Mutations in a minibinder against kinase-associated lipoprotein B

The target is kinase-associated lipoprotein B from Bacillaceae: MKGDGVILAEWVRATYKTGVYVGKLLDRNEQQNRALVEVKAVLKHPIQGDLHNPKEADVPLFHQRKALAQNEKAWVPLSSLKAFQDPIPDYKESLKHALQTQISSLVNDSSEWAKKSIERLRECEKEYNLS

The starting minibinder is: SLSFKAFVRQQKRIFKRLNDLILRKAKASGSPALIARAAELLMLSETFFSDAQEVLDKGLEADPKADAHFRATFERQRAEIRAFARSI

A model of the two together, with the target as the first chain:
Amino acid sequence: MKGDGVILAEWVRATYKTGVYVGKLLDRNEQQNRALVEVKAVLKHPIQGDLHNPKEADVPLFHQRKALAQNEKAWVPLSSLKAFQDPIPDYKESLKHALQTQISSLVNDSSEWAKKSIERLRECEKEYNLS
Amino acid sequence: SLSFKAFVRQQKRIFKRLNDLILRKAKASGSPALIARAAELLMLSETFFSDAQEVLDKGLEADPKADAHFRATFERQRAEIRAFARSI
């Protein structure tokens, strides 16, 4: 019952910064408590802005944060891994859905933080070239 | 005084030692929750270095308010890591 210390699944759910992804587990670095994951789908789009000043609009850099690209490899914390048992979503469709879900969660928030976040997400949308 | 670029380089060395320390202590504790917290702090630290590179790429450190903000961000994170290290 020590499965989370040794993930045996080929496919994993992983968190990288504020984004959540489905990916292929490629390798482990037990010494650094990290796993190498090749991204196959986006479950949650990254949060925009300054992570040390959450929900704050008046910051010197309101960061645009793009999702990891299809087949991009990233070292993620081992502790963020969970076995992924569902069919692997199409990357483009999953990215489109994750982006729209985050925008939809913000449209009823009148704060300047939400407005700036939507601006950055619309910029991401253009850069992703989803249409 | 230390430029923002030199400051970030110095912080990389300090954070490497601190992150190695908290990961080592968390692993020694045998606590999955502490290991997860140590890994989260490592990930957040890496985000700040990535953000600092964007600051340098865009020349944002030329604005003294932005420069002070970004330096303070590293100082706050460093303090949090040290507090965590003391708690374990």

All structures and outcomes here are computed predictions, with no assay behind them.

With E46→Q in place, the target is predicted to be engaged worse than by the starting design, our first template. E46, on the binder's second helix, forms a salt bridge with target R34, and the mutant cannot be placed reliably on the target. Glutamine keeps roughly the same shape, so the missing charge is the likely cause.

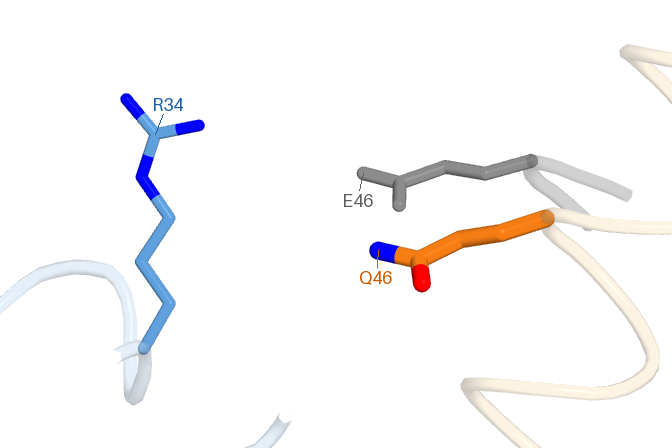
E46→Q beside target R34, with the old side chain in gray, the new one in orange and target residues in blue. Throughout, dashed lines are the polar contacts of just the one model drawn; the text goes by what most predictions agree on, which may be fewer bonds.

Against the template, the F48→Y mutant loses on predicted affinity. F48, also on helix 2, rests against target H52, while the tyrosine version has no well-defined binding mode. The added hydroxyl may lack either room or a hydrogen-bonding partner.

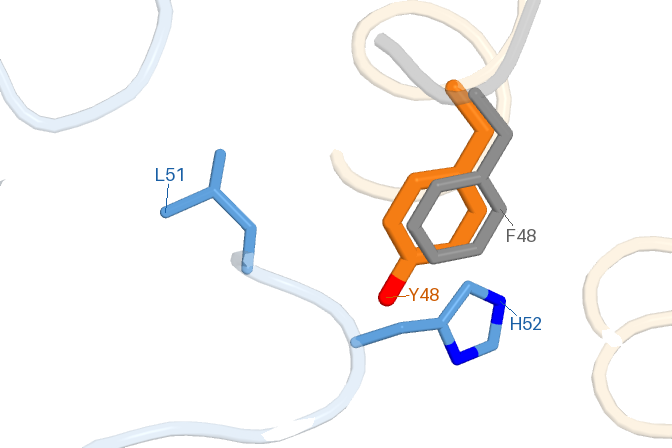
F48→Y with target L51 and H52.

I35→N keeps modelled affinity at about the template's level. This helix 2 residue only grazes the target, at N33 as isoleucine and at S79 as asparagine. Binder L23 comes off target Q32, and binder K27 loses its hydrogen bond to the target Q31 backbone, apparently at little cost. The template stays as it is.

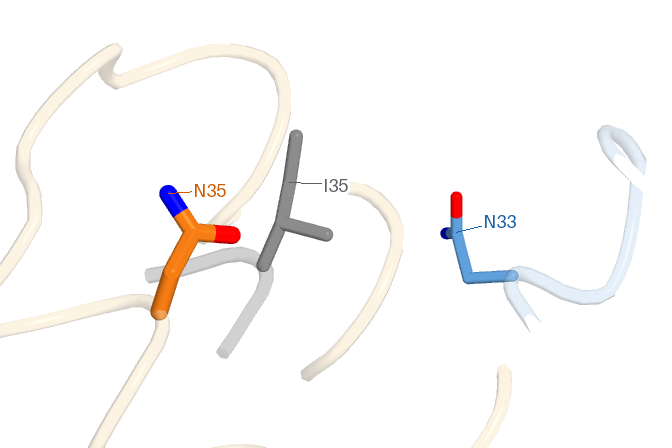
I35→N near target N33.

If K27→Q and F48→Y are introduced together, binding is expected to weaken. In the template, K27 on helix 1 hydrogen-bonds to the backbone of target E30 and Q31, and F48 meets target H52. The mutant's placement is uncertain, and since F48→Y is unfavorable alone, we cannot tell whether the glutamine does any harm.

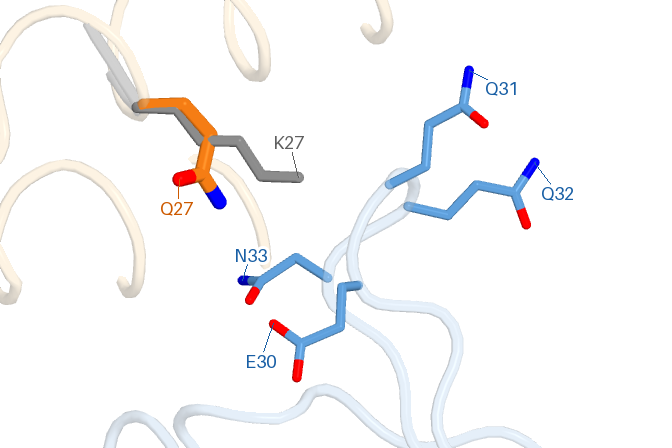
K27→Q, laid onto the template's pose, with target E30, Q31, Q32 and N33.

K27→Y with D51→H yields a far looser binder in the prediction. Besides replacing the lysine that reaches the target backbone, this removes a helix 2 aspartate that lies against target H63 and pairs with target R65. No dependable complex emerges. Losing that salt bridge is a plausible cause, but the two mutations are not separated.

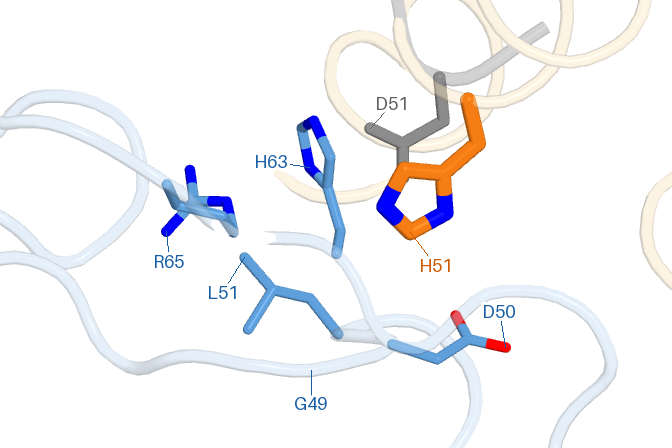
D51→H among target D50, L51, H63 and R65.

Compared with the template, the binder carrying E54→Y and Q77→V shows a large loss of computed affinity. E54 on helix 2 contacts target L61 and hydrogen-bonds to target H63, whereas Q77 on helix 3 has no persistent target partner. That makes position 54 the easier suspect, although the mutant's geometry is unresolved and valine could also destabilize its helix.

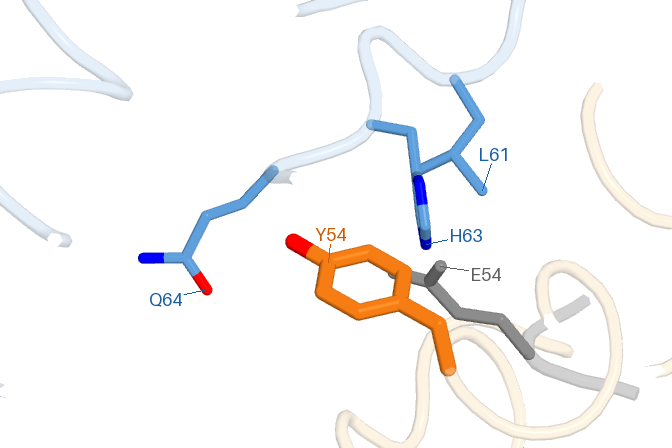
E54→Y with target L61, H63 and Q64.

With A39→E in place, the target is predicted to be engaged far better than by the template. The alanine, on helix 2, scarcely reaches target N33, P77 and S79. Glutamate hydrogen-bonds to target N33 and S79 and to the backbone of L78 and S79, while packing against P77 and S79. Backbone amides are good partners for a carboxylate, which probably explains the gain despite the loss of the bond from binder K27 to target Q31. This mutant becomes the template.

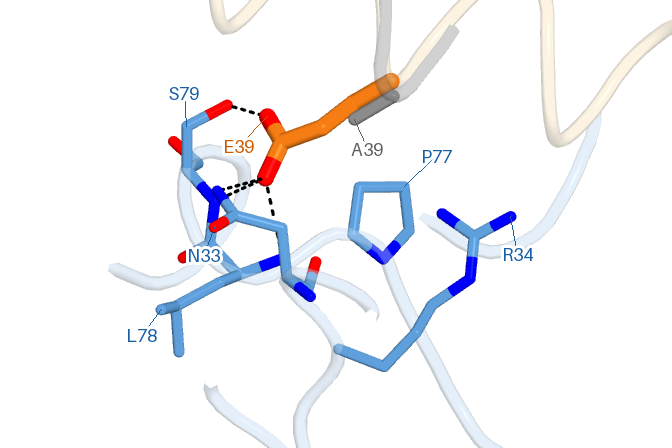
A39→E with target N33, R34, P77, L78 and S79.

Against this new template, the M43→Q mutant roughly ties on predicted affinity. Both side chains extend from helix 2 to lie against target Y16, K17 and P77, and glutamine adds a hydrogen bond to the K17 backbone. That bond may only repay the cost of taking an amide out of water. Methionine is retained.

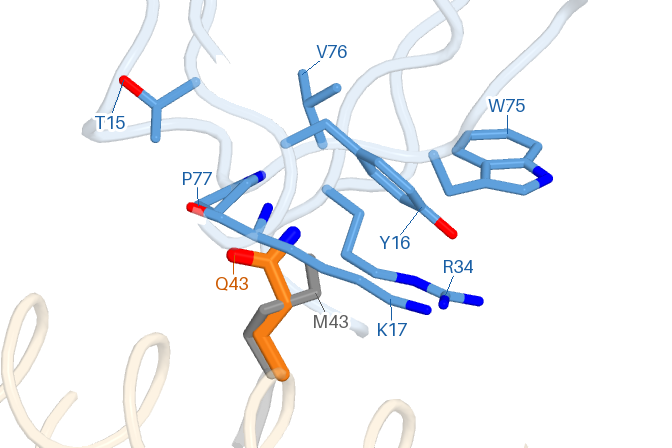
M43→Q with target Y16, K17, P77 and their neighbors.

With the template as the baseline, E39→K sharply lowers modelled affinity. The glutamate's network with target N33, L78 and S79 gives way to a complex too uncertain to interpret. Lysine cannot accept hydrogen bonds from backbone amides, and its positive charge may be unwelcome near target R34.

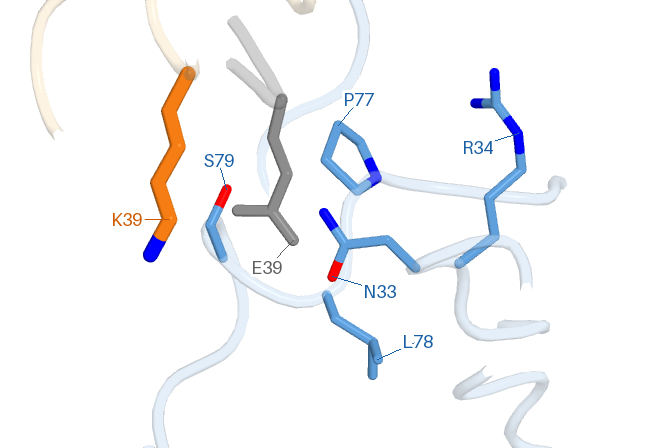
E39→K with target N33, R34, P77, L78 and S79.

If D51→L and H69→Y are introduced, binding is expected to weaken greatly. Leucine touches target L61 and H63 but gives up the salt bridge to R65. On helix 3, tyrosine keeps the histidine's hydrogen bond to target D50 and contact with P60, adds packing against that aspartate, and loses a bond to target N53. Binder E54 and L60 also come away from target L61, and binder A66 from target P60. The whole patch seems to loosen, and either mutation could contribute.

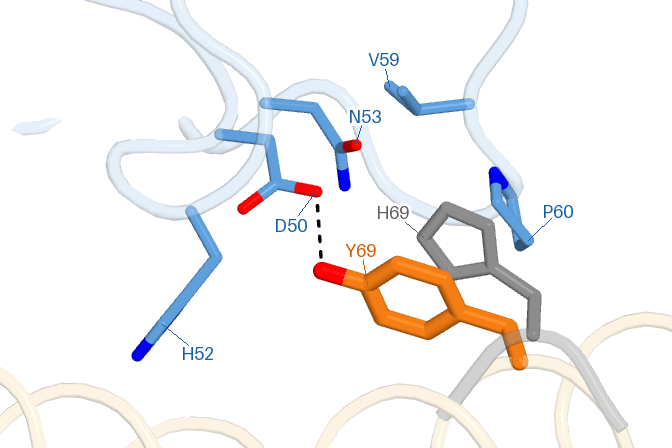
H69→Y with target D50, H52, N53 and P60.

F48→L, applied to the template, yields what is predicted to be a tighter binder. Leucine sits against target H52 just as phenylalanine does, and binder T47 gains a contact with target L51. Binder D51 also approaches the like-charged target D50, presumably at some cost. Together with the tyrosine result, this suggests that a smaller hydrophobic residue lets helix 2 settle better against the target loop. The mutation is carried forward.

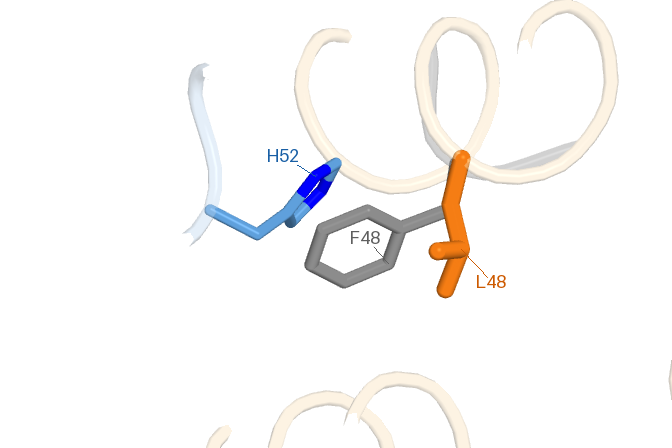
F48→L beside target H52.

Compared with the updated template, the binder carrying S50→D shows essentially no change in computed affinity. The serine on helix 2 only brushes target K17, whereas aspartate forms a salt bridge with it. Binder E39 gains a bridge to target R34 but loses its hydrogen bonds to S79, while binder K27 gains target N33 and binder L23 loses target Q32. These exchanges may cancel out, and the template is unchanged.

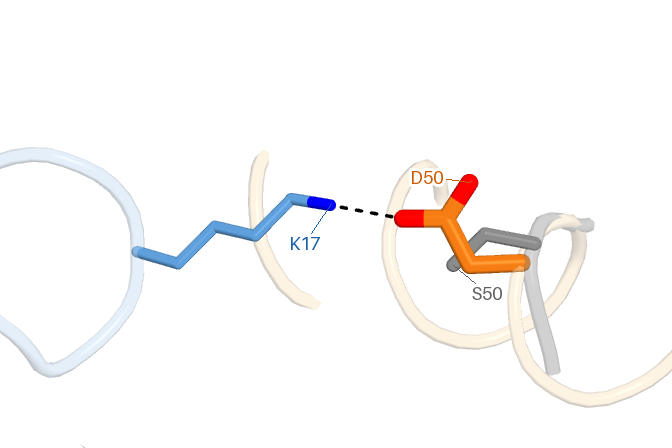
S50→D beside target K17.

With E39→Q in place, predicted engagement of the target is worse than for the template. Glutamine keeps the contact with target P77 and a hydrogen bond to S79, but loses those to N33 and the L78 and S79 backbone. Binder L23 also leaves target Q32. Length alone appears insufficient here, and the full network probably needs the carboxylate.

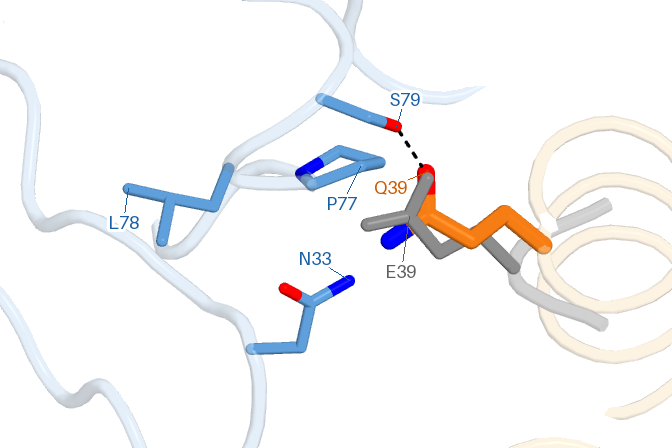
E39→Q with target N33, P77, L78 and S79.

The H69→S mutant is about level with the template on modelled affinity and is not kept. In this template the histidine simply leans on target P60, and serine does the same, while binder E39 picks up packing against target S79. The imidazole ring seems dispensable.

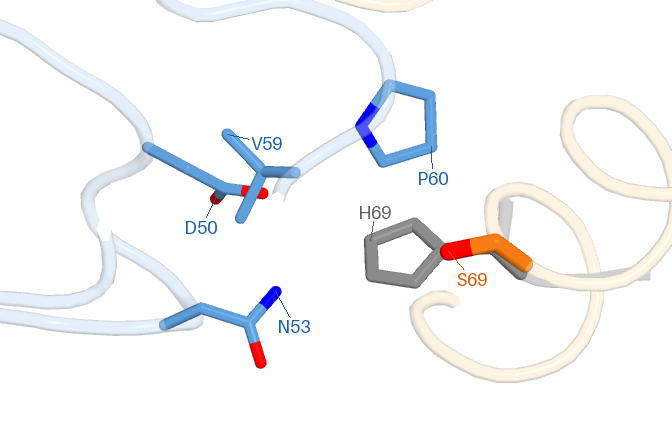
H69→S with target D50, N53, V59 and P60.

Relative to the template, D51→Q with H69→L lowers predicted affinity. D51 packs against and hydrogen-bonds to target H63 and pairs with R65, whereas glutamine makes only glancing contact with target D50, H52 and L61. Leucine preserves the contact with target P60, and binder E39 again gains packing against target S79. Since position 69 tolerates serine, the lost aspartate is the likelier cause, though neither mutation is tested alone.

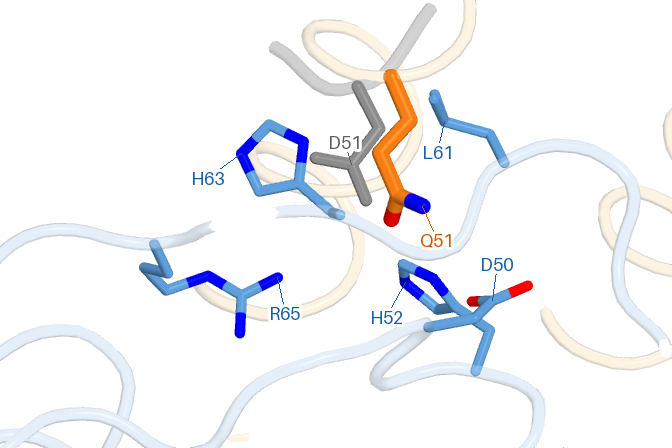
D51→Q with target D50, H52, L61, H63 and R65.

If E39→G and R76→M are introduced, binding is expected to become much weaker. Glycine loses the glutamate's hydrogen bonds and is left just skimming target P77. On helix 3, methionine gives up the arginine's hydrogen bond to target N53 and finds no lasting replacement. The other results at position 39 point toward the glycine, but R76→M may share the cost.

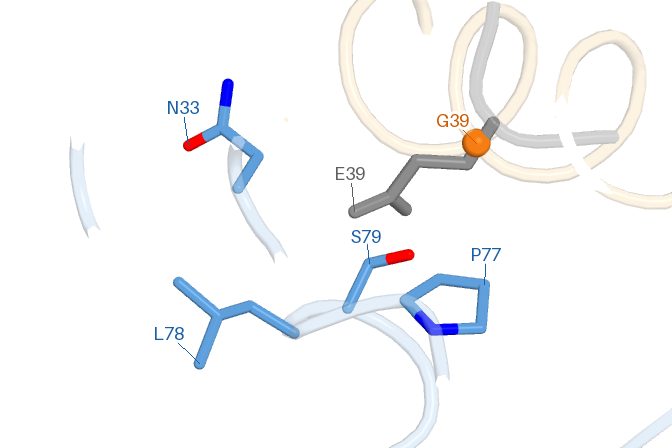
E39→G with target N33, P77, L78 and S79.

S50→D with A66→I yields a tighter binder in the prediction. Binder D50 again pairs with target K17, and position 66 on helix 3 trades alanine's contact with target P60 for isoleucine's with target L61. As with S50→D alone, binder E39 exchanges its bonds to target S79 for a bridge to R34, and binder K27 meets target N33. Binder L44 also gains target L51, while binder T47 leaves target H52. Because S50→D alone ties, the isoleucine appears to make the difference, probably through hydrophobic packing, though it may depend on the aspartate. Both mutations are kept.

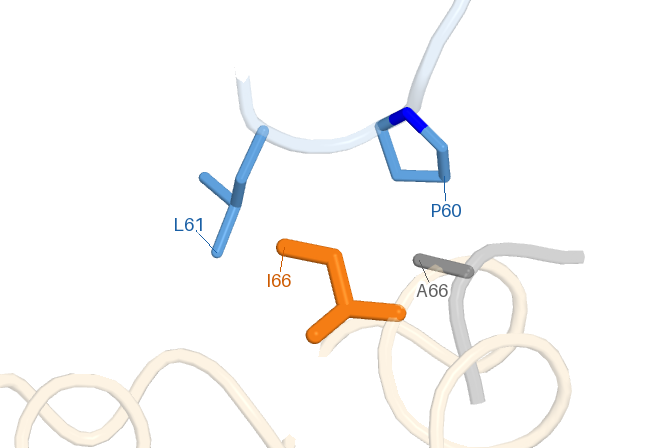
A66→I with target P60 and L61.

This last mutant is the best design overall. It carries A39→E, F48→L, S50→D and A66→I, has a confidently modelled interface, and is predicted to bind far better than the starting design.

Its sequence is: SLSFKAFVRQQKRIFKRLNDLILRKAKASGSPALIARAEELLMLSETLFDDAQEVLDKGLEADPKIDAHFRATFERQRAEIRAFARSI

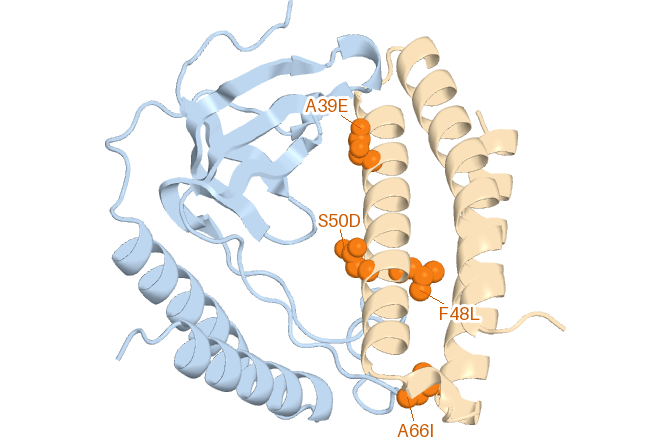
The final complex, with the target in pale blue, the binder in pale orange and side chains that differ from the start as orange spheres.

For this target, the predictions favor an acidic face on binder helix 2. The clearest preferences are glutamate at 39, beside target N33, R34 and the P77 to S79 segment, and glutamate at 46, opposite target R34. Aspartate at 51 for target R65 and glutamate at 54 for target H63 also look worth keeping, although that evidence comes from double mutants. Along the target's loop residues, the predictions favor aliphatic side chains, with leucine at binder position 48 against target H52 and isoleucine at 66 against target L61.

Binder positions 35, 43, 50 and 69 each tolerate the single substitution tried, and an extra polar contact to target K17 brings no predicted gain by itself. The changes to avoid are neutralizing or reversing the charge at 39, neutralizing it at 46, placing tyrosine at 48 and, less certainly, replacing the acids at 51 and 54.